# Substitutions in a Minibinder against Methylated-DNA–[Protein]-Cysteine S-Methyltransferase

The target is a bacterial methylated-DNA–[protein]-cysteine S-methyltransferase.

Target sequence: MKQSLVAQPVDYLFFPTSLGWVTVIDGQSALQGILLGKSRASLEKELLSVRPAARLRESPRLVAARGQILEYLEGRRQAFQLELDFSFLSPFQQEVYGQLMLVPYGATISYGGLAARTGRPRAARAVGRAVAANPFLLAVPCHRVVAADGSLHGFSGGEGISTKRKLLELEGALFG

Starting binder sequence: MSLKLDPREVAAGRVWARVQESPSGEVTILLRLADGKLVQLVAPNRAELRRVVERANEILRESR

This is the structural model for those sequences.
């Protein structure tokens, strides 16, 4: 189909949290992103550079997601009930994130352990790259993936490793 | 009380469900729908499990 190149509209909102600014992106039928960063301006600029047709608008899905994220960060929620659009992720990313979403609140898994759960036990490095590329921070709990020796390695949102540490401490998963 | 997945969609790999109970008794249901959406539902305890499974089946029916 030849068409005008009309970007599919998405709605988004920004809100401050104890970890910095969060943006949630609604792709009309499901969420297409949850991002965390230190400033609204930098997150909004990044979003609009990739999605120039995005609109700042409080859709019902975005309002619900904001409420759940705020409850989680205040320690009043341990699990999300959200619809996430996985349709544009690679099959490997979908498998990694699906297995990661089964790691419960307050627990951790090693990169090798997660690789084993995907049926590819020797793929820990590839799993690490998929975890780093997570577009659904918090809901796909990449902060629960740690090295076998307990070190955190990194985190792709907020203030990096310090944000990952705060999330693990919130969940009661990090003591030593 | 069981998840009612469409067997043709399951055989095609378009729909699946994964269920895991944590040591605390929390039960996670993760659904992949035919349109590529992923939905997580959590029953915090056994008393809530029936309601959560019923909600999961509503979502599966609506996604057809």
């Amino acid at each position: 189909m030849k068409q005008s190149l009309v970007a599919q509209p998405v709605d988004y909102l920004f809100f401050p949290t104890s970890l910095g600014w969060v943006t949630v992106i609604d792709g009309q039928s499901a969420l297409q992103g949850i991002l965390l960063g230190k400033s609204r301006a930098s997150l909004e600029k990044e979003l609009l550079s990739v999605r120039p047709a995005a609109r700042l608008r409080e859709s019902p899905r975005l309002v619900a997601a904001r409420g759940q994220i705020l409850e989680y960060l205040e320690g009043r929620r341990q699990a999300f009930q959200l619809e996430l659009d996985f349709s544009f992720l690679s099959p490997f990313q979908q498998e990694v994130y699906g297995q990661l979403m089964l790691v419960p609140y307050g627990a951790t898994i090693s990169y090798g352990g997660l690789a084993a759960r995907t049926g590819r036990p020797r793929a820990a490095r590839a799993v690490g790259r998929a975890v780093a590329a997570n577009p659904f921070l918090l809901a796909v709990p990449c902060h629960r993936v740690v090295a076998a020796d307990g070190s955190l390695h990194g985190f792709s949102g907020g203030e990096g490793i310090s944000t990952k540490r705060k999330l693990l401490e919130l969940e009661g998963a990090l003591f030593g | 009380m069981s998840l009612k997945l469409d067997p043709r969609e399951v055989a095609a790999g378009r729909v699946w469900a994964r269920v895991q109970e944590s040591p605390s008794g929390e039960v996670t249901i993760l659904l992949r729908l035919a349109d590529g959406k992923l939905v997580q539902l959590v029953a915090p305890n056994r008393a809530e499990l029936r309601r959560v499974v019923e909600r999961a089946n509503e979502i599966l029916r609506e996604s057809r």

Every structure and every effect on binding described here comes from computation; none has been measured.

## The N-terminal loop and the third strand

The first mutant carries S2V. Ser2 lies in a loop near the start of the binder and has no steady contact with the target. The predicted interface with S2V is about equal to that of the baseline, which remains the starting design. Val2 also finds no steady partner. Position 2 probably lies too far from the target for its side chain to matter.

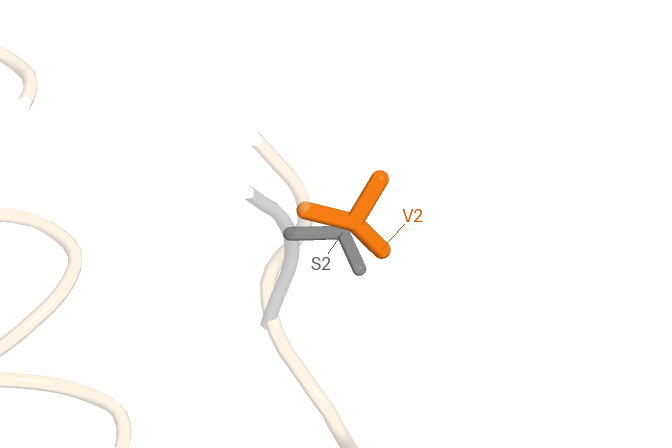
S2V in close-up, with the old side chain in gray and the new one in orange; no target residue (blue) is close enough to be drawn. Only one of the repeated predictions is pictured each time, with dashes for its possible hydrogen bonds; some don't hold up in repeat predictions, and the text doesn't count them.

The next mutant carries Q40I, in the binder's third strand. The side chain of Gln40 hydrogen-bonds to the backbone of the target's Phe80 and rests against the target's Met101. With Q40I, predicted binding holds steady, and the baseline is unchanged. Ile40 keeps the Met101 contact, and its backbone now pairs with that of the target's Leu82. Elsewhere, binder Val42 gains contact with target Gln81, while binder Gln20 loses a hydrogen bond to the backbone of target Leu102 and binder Leu30 loses its contact with target Gly98. These gains and losses may roughly cancel.

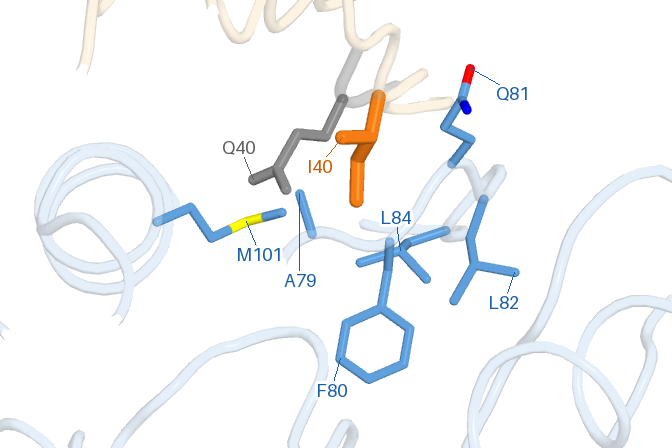
Q40I in close-up, with the target's Ala79, Phe80, Gln81, Leu82, Leu84 and Met101.

K37L changes another residue of the third strand. Lys37 forms a salt bridge with the target's Glu83 and also touches the target's Ala30. Introducing K37L into the binder is predicted to lower its affinity for the target by a large margin, so the substitution is dropped. The model no longer places the mutant on the target with any confidence, and no new contacts can be read from it. A likely reason is that leucine carries no charge to pair with Glu83.

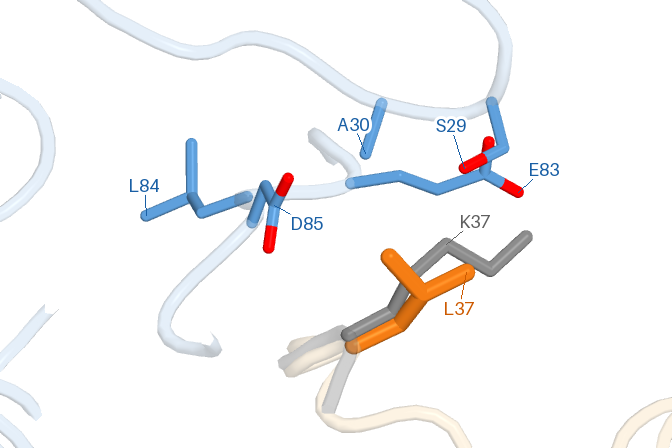
K37L in close-up, with the target's Ser29, Ala30, Glu83, Leu84 and Asp85.

L38I + L41I alters two leucines of the third strand. Leu38 sits against the target's Phe86 and Met101, and its backbone pairs with that of the target's Leu84. Leu41 is only marginally in reach of the target's Gln81. The double mutant is predicted to bring no real change from the baseline, which stays in place. Ile38 reproduces every contact of Leu38, Ile41 remains marginal, and the backbone of binder Gln40 now pairs with that of target Leu82. Leucine and isoleucine are similar in size and equally nonpolar, which probably explains the even result.

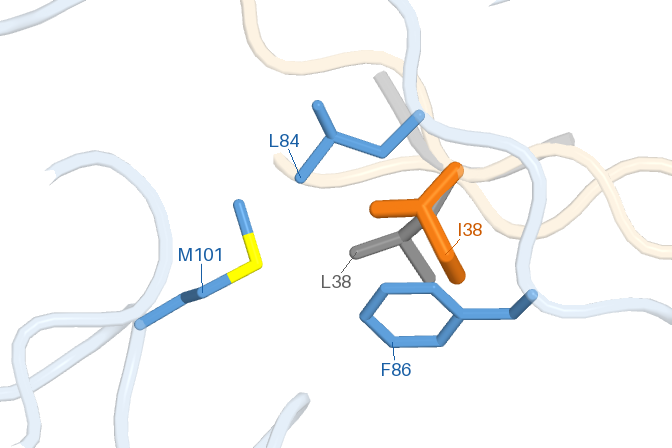
L38I in close-up, with the target's Leu84, Phe86 and Met101.

L38K returns to position 38 of the baseline, where Leu38 still holds the contacts just described. The predicted interface with L38K is far worse than that of the baseline, and the substitution is not kept. No trustworthy placement of the mutant emerges. The side chain at 38 faces the nonpolar Phe86 and Met101 of the target, and a charged lysine is probably a poor match for them.

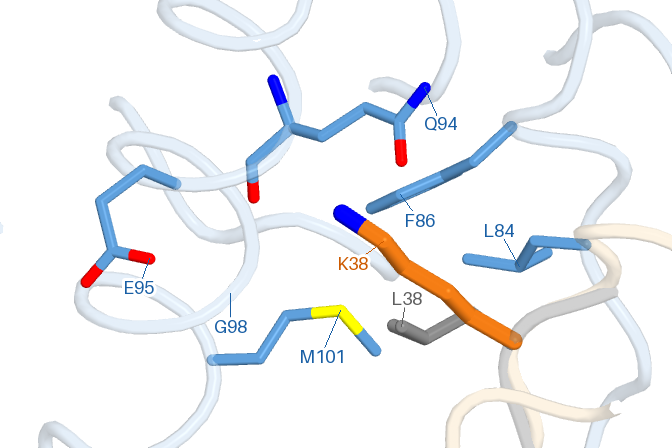
L38K laid onto the earlier design's pose, with the target's Leu84, Phe86, Gln94, Glu95, Gly98 and Met101.

## The second strand and the first

L30Y moves to the binder's second strand. Leu30 nestles against Gly98, Met101 and Leu102, all in a helix of the target. With L30Y, predicted binding weakens severely, and the baseline stands. The model gives no reliable arrangement of the mutant on the target. Tyrosine is larger than leucine and carries a polar hydroxyl, so it may simply not fit the space that leucine fills.

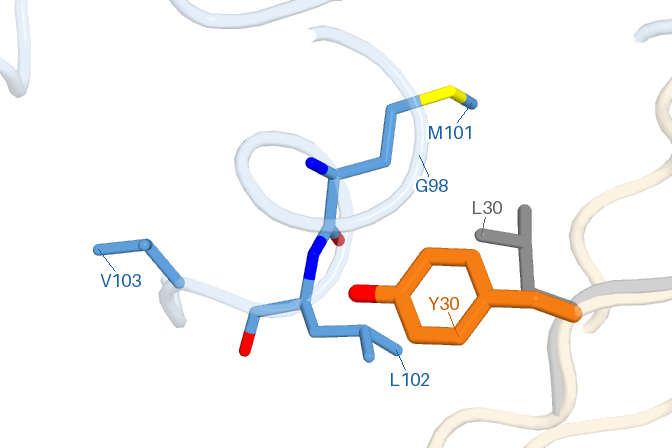
L30Y laid onto the earlier design's pose, with the target's Gly98, Met101, Leu102 and Val103.

R18E + Q40N pairs a substitution in the first strand with one in the third. Arg18 forms a salt bridge with the target's Glu95 and lies along the target's Leu102. Gln40 makes its side-chain hydrogen bond to the backbone of Phe80 and touches Met101. Introducing R18E + Q40N is predicted to lower the binder's affinity for the target greatly, and neither substitution is carried forward. The binding arrangement can no longer be predicted with confidence. Glutamate at 18 would set a negative charge near Glu95, a plausible source of repulsion, but this mutant cannot separate that effect from the one at position 40.

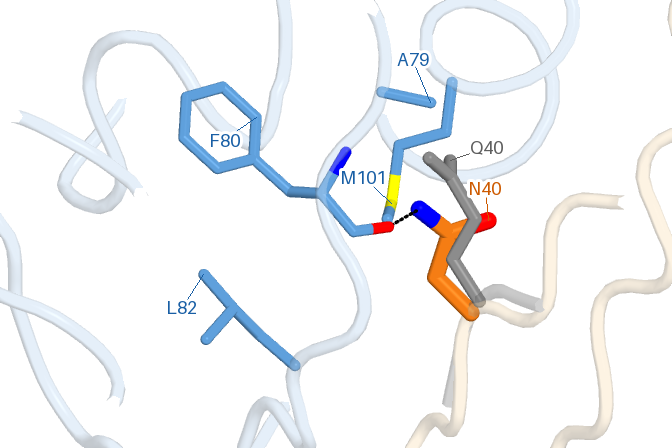
Q40N in close-up, with the target's Ala79, Phe80, Leu82 and Met101.

## The edge facing Glu83 and the end of the third strand

K37R exchanges one positively charged residue for another. In the baseline, Lys37 has its salt bridge with the target's Glu83 and its contact with Ala30. The K37R mutant is predicted to be an improvement, and it becomes the new baseline. Arg37 keeps both interactions and adds contact with the target's Ser29. Elsewhere, the backbone of binder Gly36 pairs with that of target Ser87, and binder Gln40 gains contact with target Phe80 and backbone pairing with Leu82. Arginine's greater length may account for the added reach to Ser29.

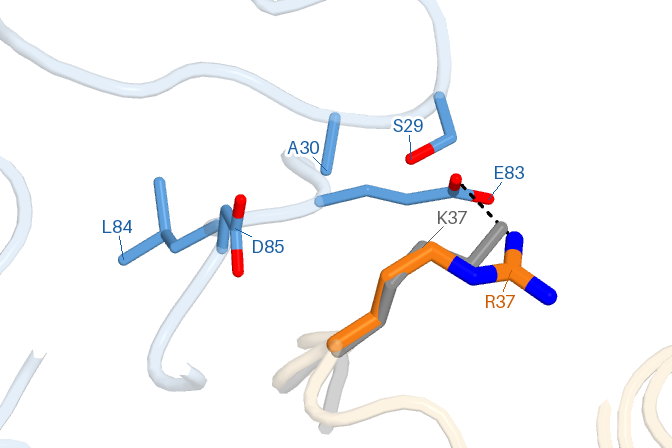
K37R in close-up, with the target's Ser29, Ala30, Glu83, Leu84 and Asp85.

L38I + V42P combines two positions in the third strand. Leu38 has its usual contacts with Phe86 and Met101 and its backbone pairing with Leu84. Val42 touches the target's Ala79 and Gln81 and makes a backbone hydrogen bond to Gln81. The predicted interface with L38I + V42P is better than that of the baseline, and both substitutions are carried forward. Ile38 keeps the contacts of Leu38. Pro42 gives up Ala79 and the hydrogen bond but touches Phe80 as well as Gln81. Binder Gln20 also reaches target Pro104, and the side chain of Gln40 bonds to the backbone of Leu82, while the pairing of Gly36 with Ser87 is lost. Since L38I made no clear difference alongside L41I, V42P may supply much of the gain, though no mutant tests it alone.

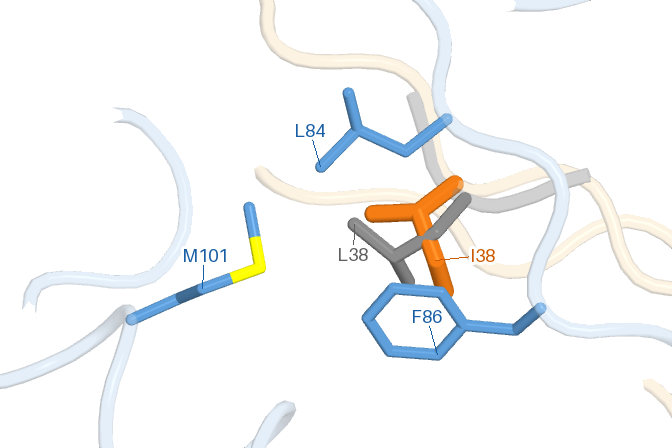
L38I in close-up, with the target's Leu84, Phe86 and Met101.

## The second strand and the neighbouring loops

L30I revisits the second strand. In the current baseline, Leu30 touches the target's Met101 and Leu102. With L30I, predicted binding improves, and the substitution joins the baseline. Ile30 keeps its contact with Met101 but loses the one with Leu102. The contacts therefore do not explain the gain, although isoleucine's branched shape is generally well suited to a strand.

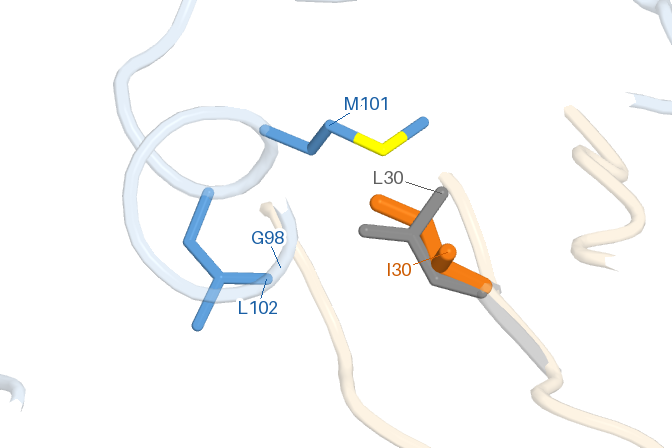
L30I in close-up, with the target's Gly98, Met101 and Leu102.

P23E falls in a binder loop, where Pro23 rests against the target's Pro104. Introducing P23E is predicted to lower the binder's affinity for the target, and the baseline is kept. Glu23 makes no steady contact. The likely cost is the loss of a nonpolar contact between two prolines, which a charged side chain does not replace.

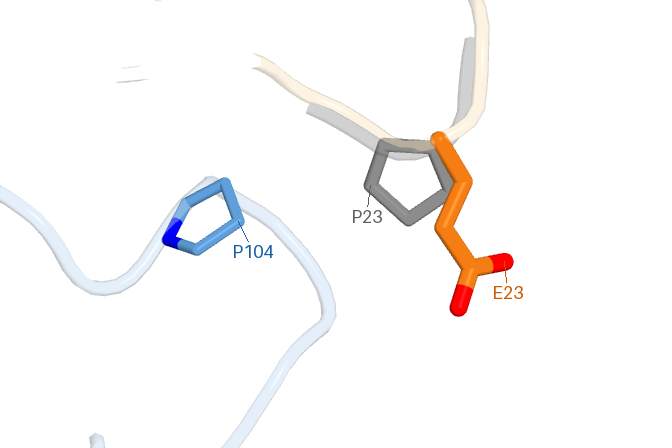
P23E in close-up, with the target's Pro104.

G36R lies at the start of the third strand. Gly36 has no side chain, and its backbone pairs with that of the target's Phe86. The G36R mutant is predicted to be a step back from the baseline, and the glycine stays. Arg36 keeps the backbone pairing and even adds contact with the target's Ser87, so the listed contacts do not account for the loss. The bulk of arginine in place of glycine may carry a cost that they do not show.

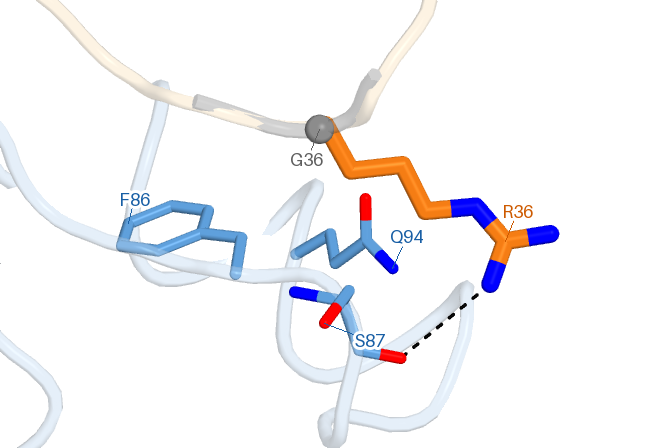
G36R in close-up, with the target's Phe86, Ser87 and Gln94.

## The third strand revisited

P42Y replaces the proline now at position 42, which touches the target's Phe80 and Gln81. The predicted interface with P42Y is far worse than that of the baseline, and Pro42 is retained. Tyr42 touches only Ala79. Binder Ile38 gains contact with target Leu84, but binder Trp16 loses Gly98, Gln20 loses Pro104, and the side chain of Gln40 loses its hydrogen bond to the backbone of Leu82. The larger tyrosine probably cannot be accommodated without disturbing its surroundings.

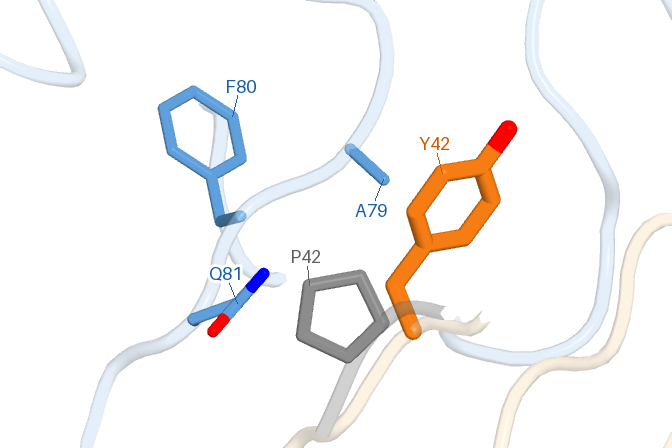
P42Y in close-up, with the target's Ala79, Phe80 and Gln81.

I38R tests the isoleucine now at position 38, which lies against Phe86 and Met101 and pairs through its backbone with Leu84. With I38R, predicted binding weakens drastically, and Ile38 stays. The model offers no dependable placement. As with lysine at this position, a positive charge probably sits badly against nonpolar neighbours.

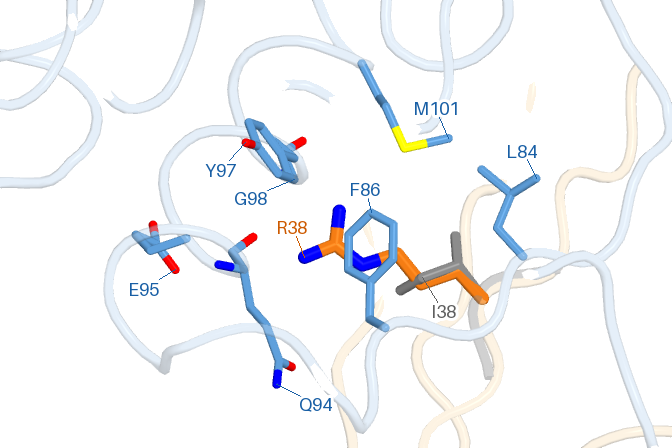
I38R laid onto the earlier design's pose, with the target's Leu84, Phe86, Gln94, Glu95, Tyr97, Gly98 and Met101.

R37K restores the original lysine at position 37, where Arg37 bridges to Glu83 and touches Ser29 and Ala30. Introducing R37K is predicted to leave the binder's affinity for the target about the same, and the baseline keeps its arginine. Lys37 loses Ser29 but retains Ala30 and the salt bridge. The preserved charge pair probably matters more than the contact with Ser29.

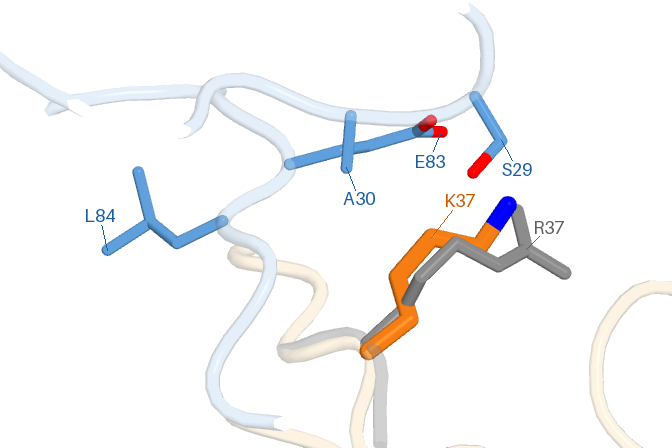
R37K in close-up, with the target's Ser29, Ala30, Glu83 and Leu84.

## The first strand beside the target's helix

Q20R + D35G joins a first-strand position to a loop position. Gln20 touches the target's Leu102 and Pro104, and Asp35 is at most a marginal neighbour of Ser87. The double mutant is predicted to bring no clear change from the baseline, which is retained. Arg20 keeps both contacts and adds a side-chain hydrogen bond to the backbone of Met101, but it also lies close to the target's Arg144. Gly35 remains marginal. Elsewhere, Ile38 gains contact with Leu84 and Arg37 loses Ser29. Repulsion between the two arginines may offset the new hydrogen bond.

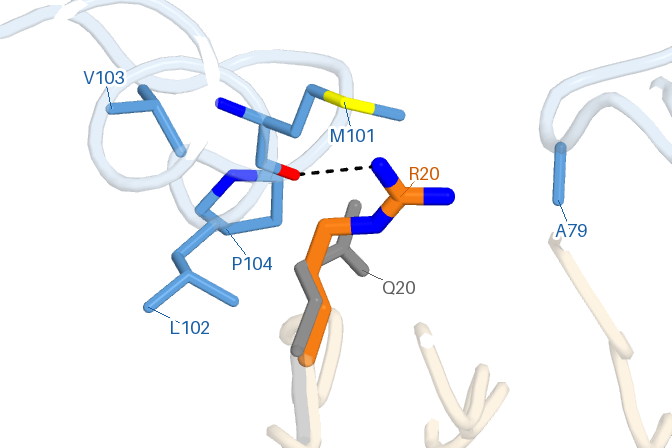
Q20R in close-up, with the target's Ala79, Met101, Leu102, Val103 and Pro104.

R18L + Q20E changes two residues of the first strand. Arg18 holds its salt bridge with Glu95 and its contact with Leu102, while Gln20 touches Leu102 and Pro104. The predicted interface with R18L + Q20E is far worse than that of the baseline, and neither substitution is kept. No convincing placement of the mutant is found. Losing the positive charge opposite Glu95 is a likely contributor, but the two substitutions are not tested separately.

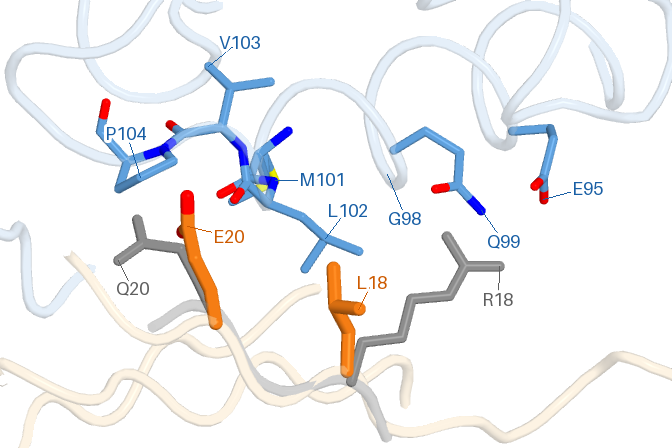
R18L + Q20E laid onto the earlier design's pose, with the target's Glu95, Gly98, Gln99, Met101, Leu102, Val103 and Pro104.

## The final design

The best design overall is the baseline carrying K37R, L38I, V42P and L30I. It is predicted to bind far better than the starting design, and its modelled interface is confident.

Final binder sequence: MSLKLDPREVAAGRVWARVQESPSGEVTIILRLADGRIVQLPAPNRAELRRVVERANEILRESR

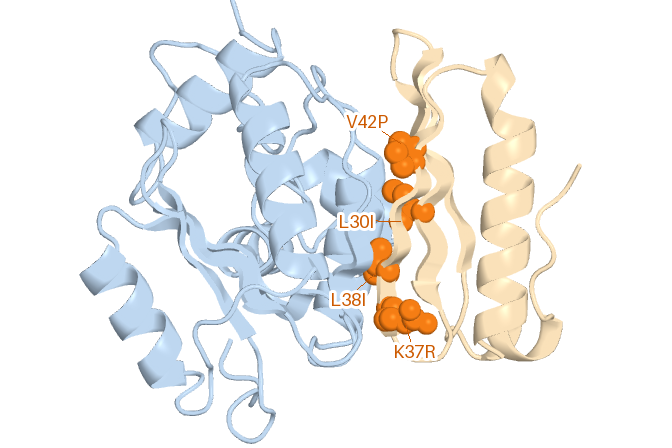
The whole final complex, with the target in pale blue, the binder in pale orange and the side chains that differ from the start as orange spheres.

## What this target wants from a binder

The predictions favor a third strand that pairs with the target's backbone around Leu82, Leu84 and Phe86 while its side chains match their separate surroundings. Position 38 wants a nonpolar residue against Phe86 and Met101: leucine and isoleucine both serve, whereas lysine and arginine are predicted to be very damaging. Position 37 wants a positive charge for Glu83. Arginine gains over lysine in one background but only equals it in a later one, and leucine fails badly.

Position 30 calls for a compact nonpolar side chain against Met101, with isoleucine favored over leucine and tyrosine to be avoided. At position 42, proline is part of a favorable pair and tyrosine is strongly disfavored. Glycine at 36 and proline at 23 are each preferred to the one alternative tried, arginine and glutamate respectively. Position 40 tolerates isoleucine as well as glutamine.

In the first strand, a positive charge at 18 appears valuable opposite Glu95, since both mutants that remove it are predicted to fail, though each also carries a second substitution. Position 20 seems to accept glutamine or arginine, while glutamate there remains doubtful because it was tried only together with the loss of Arg18. Position 2, away from the interface, offers little to gain.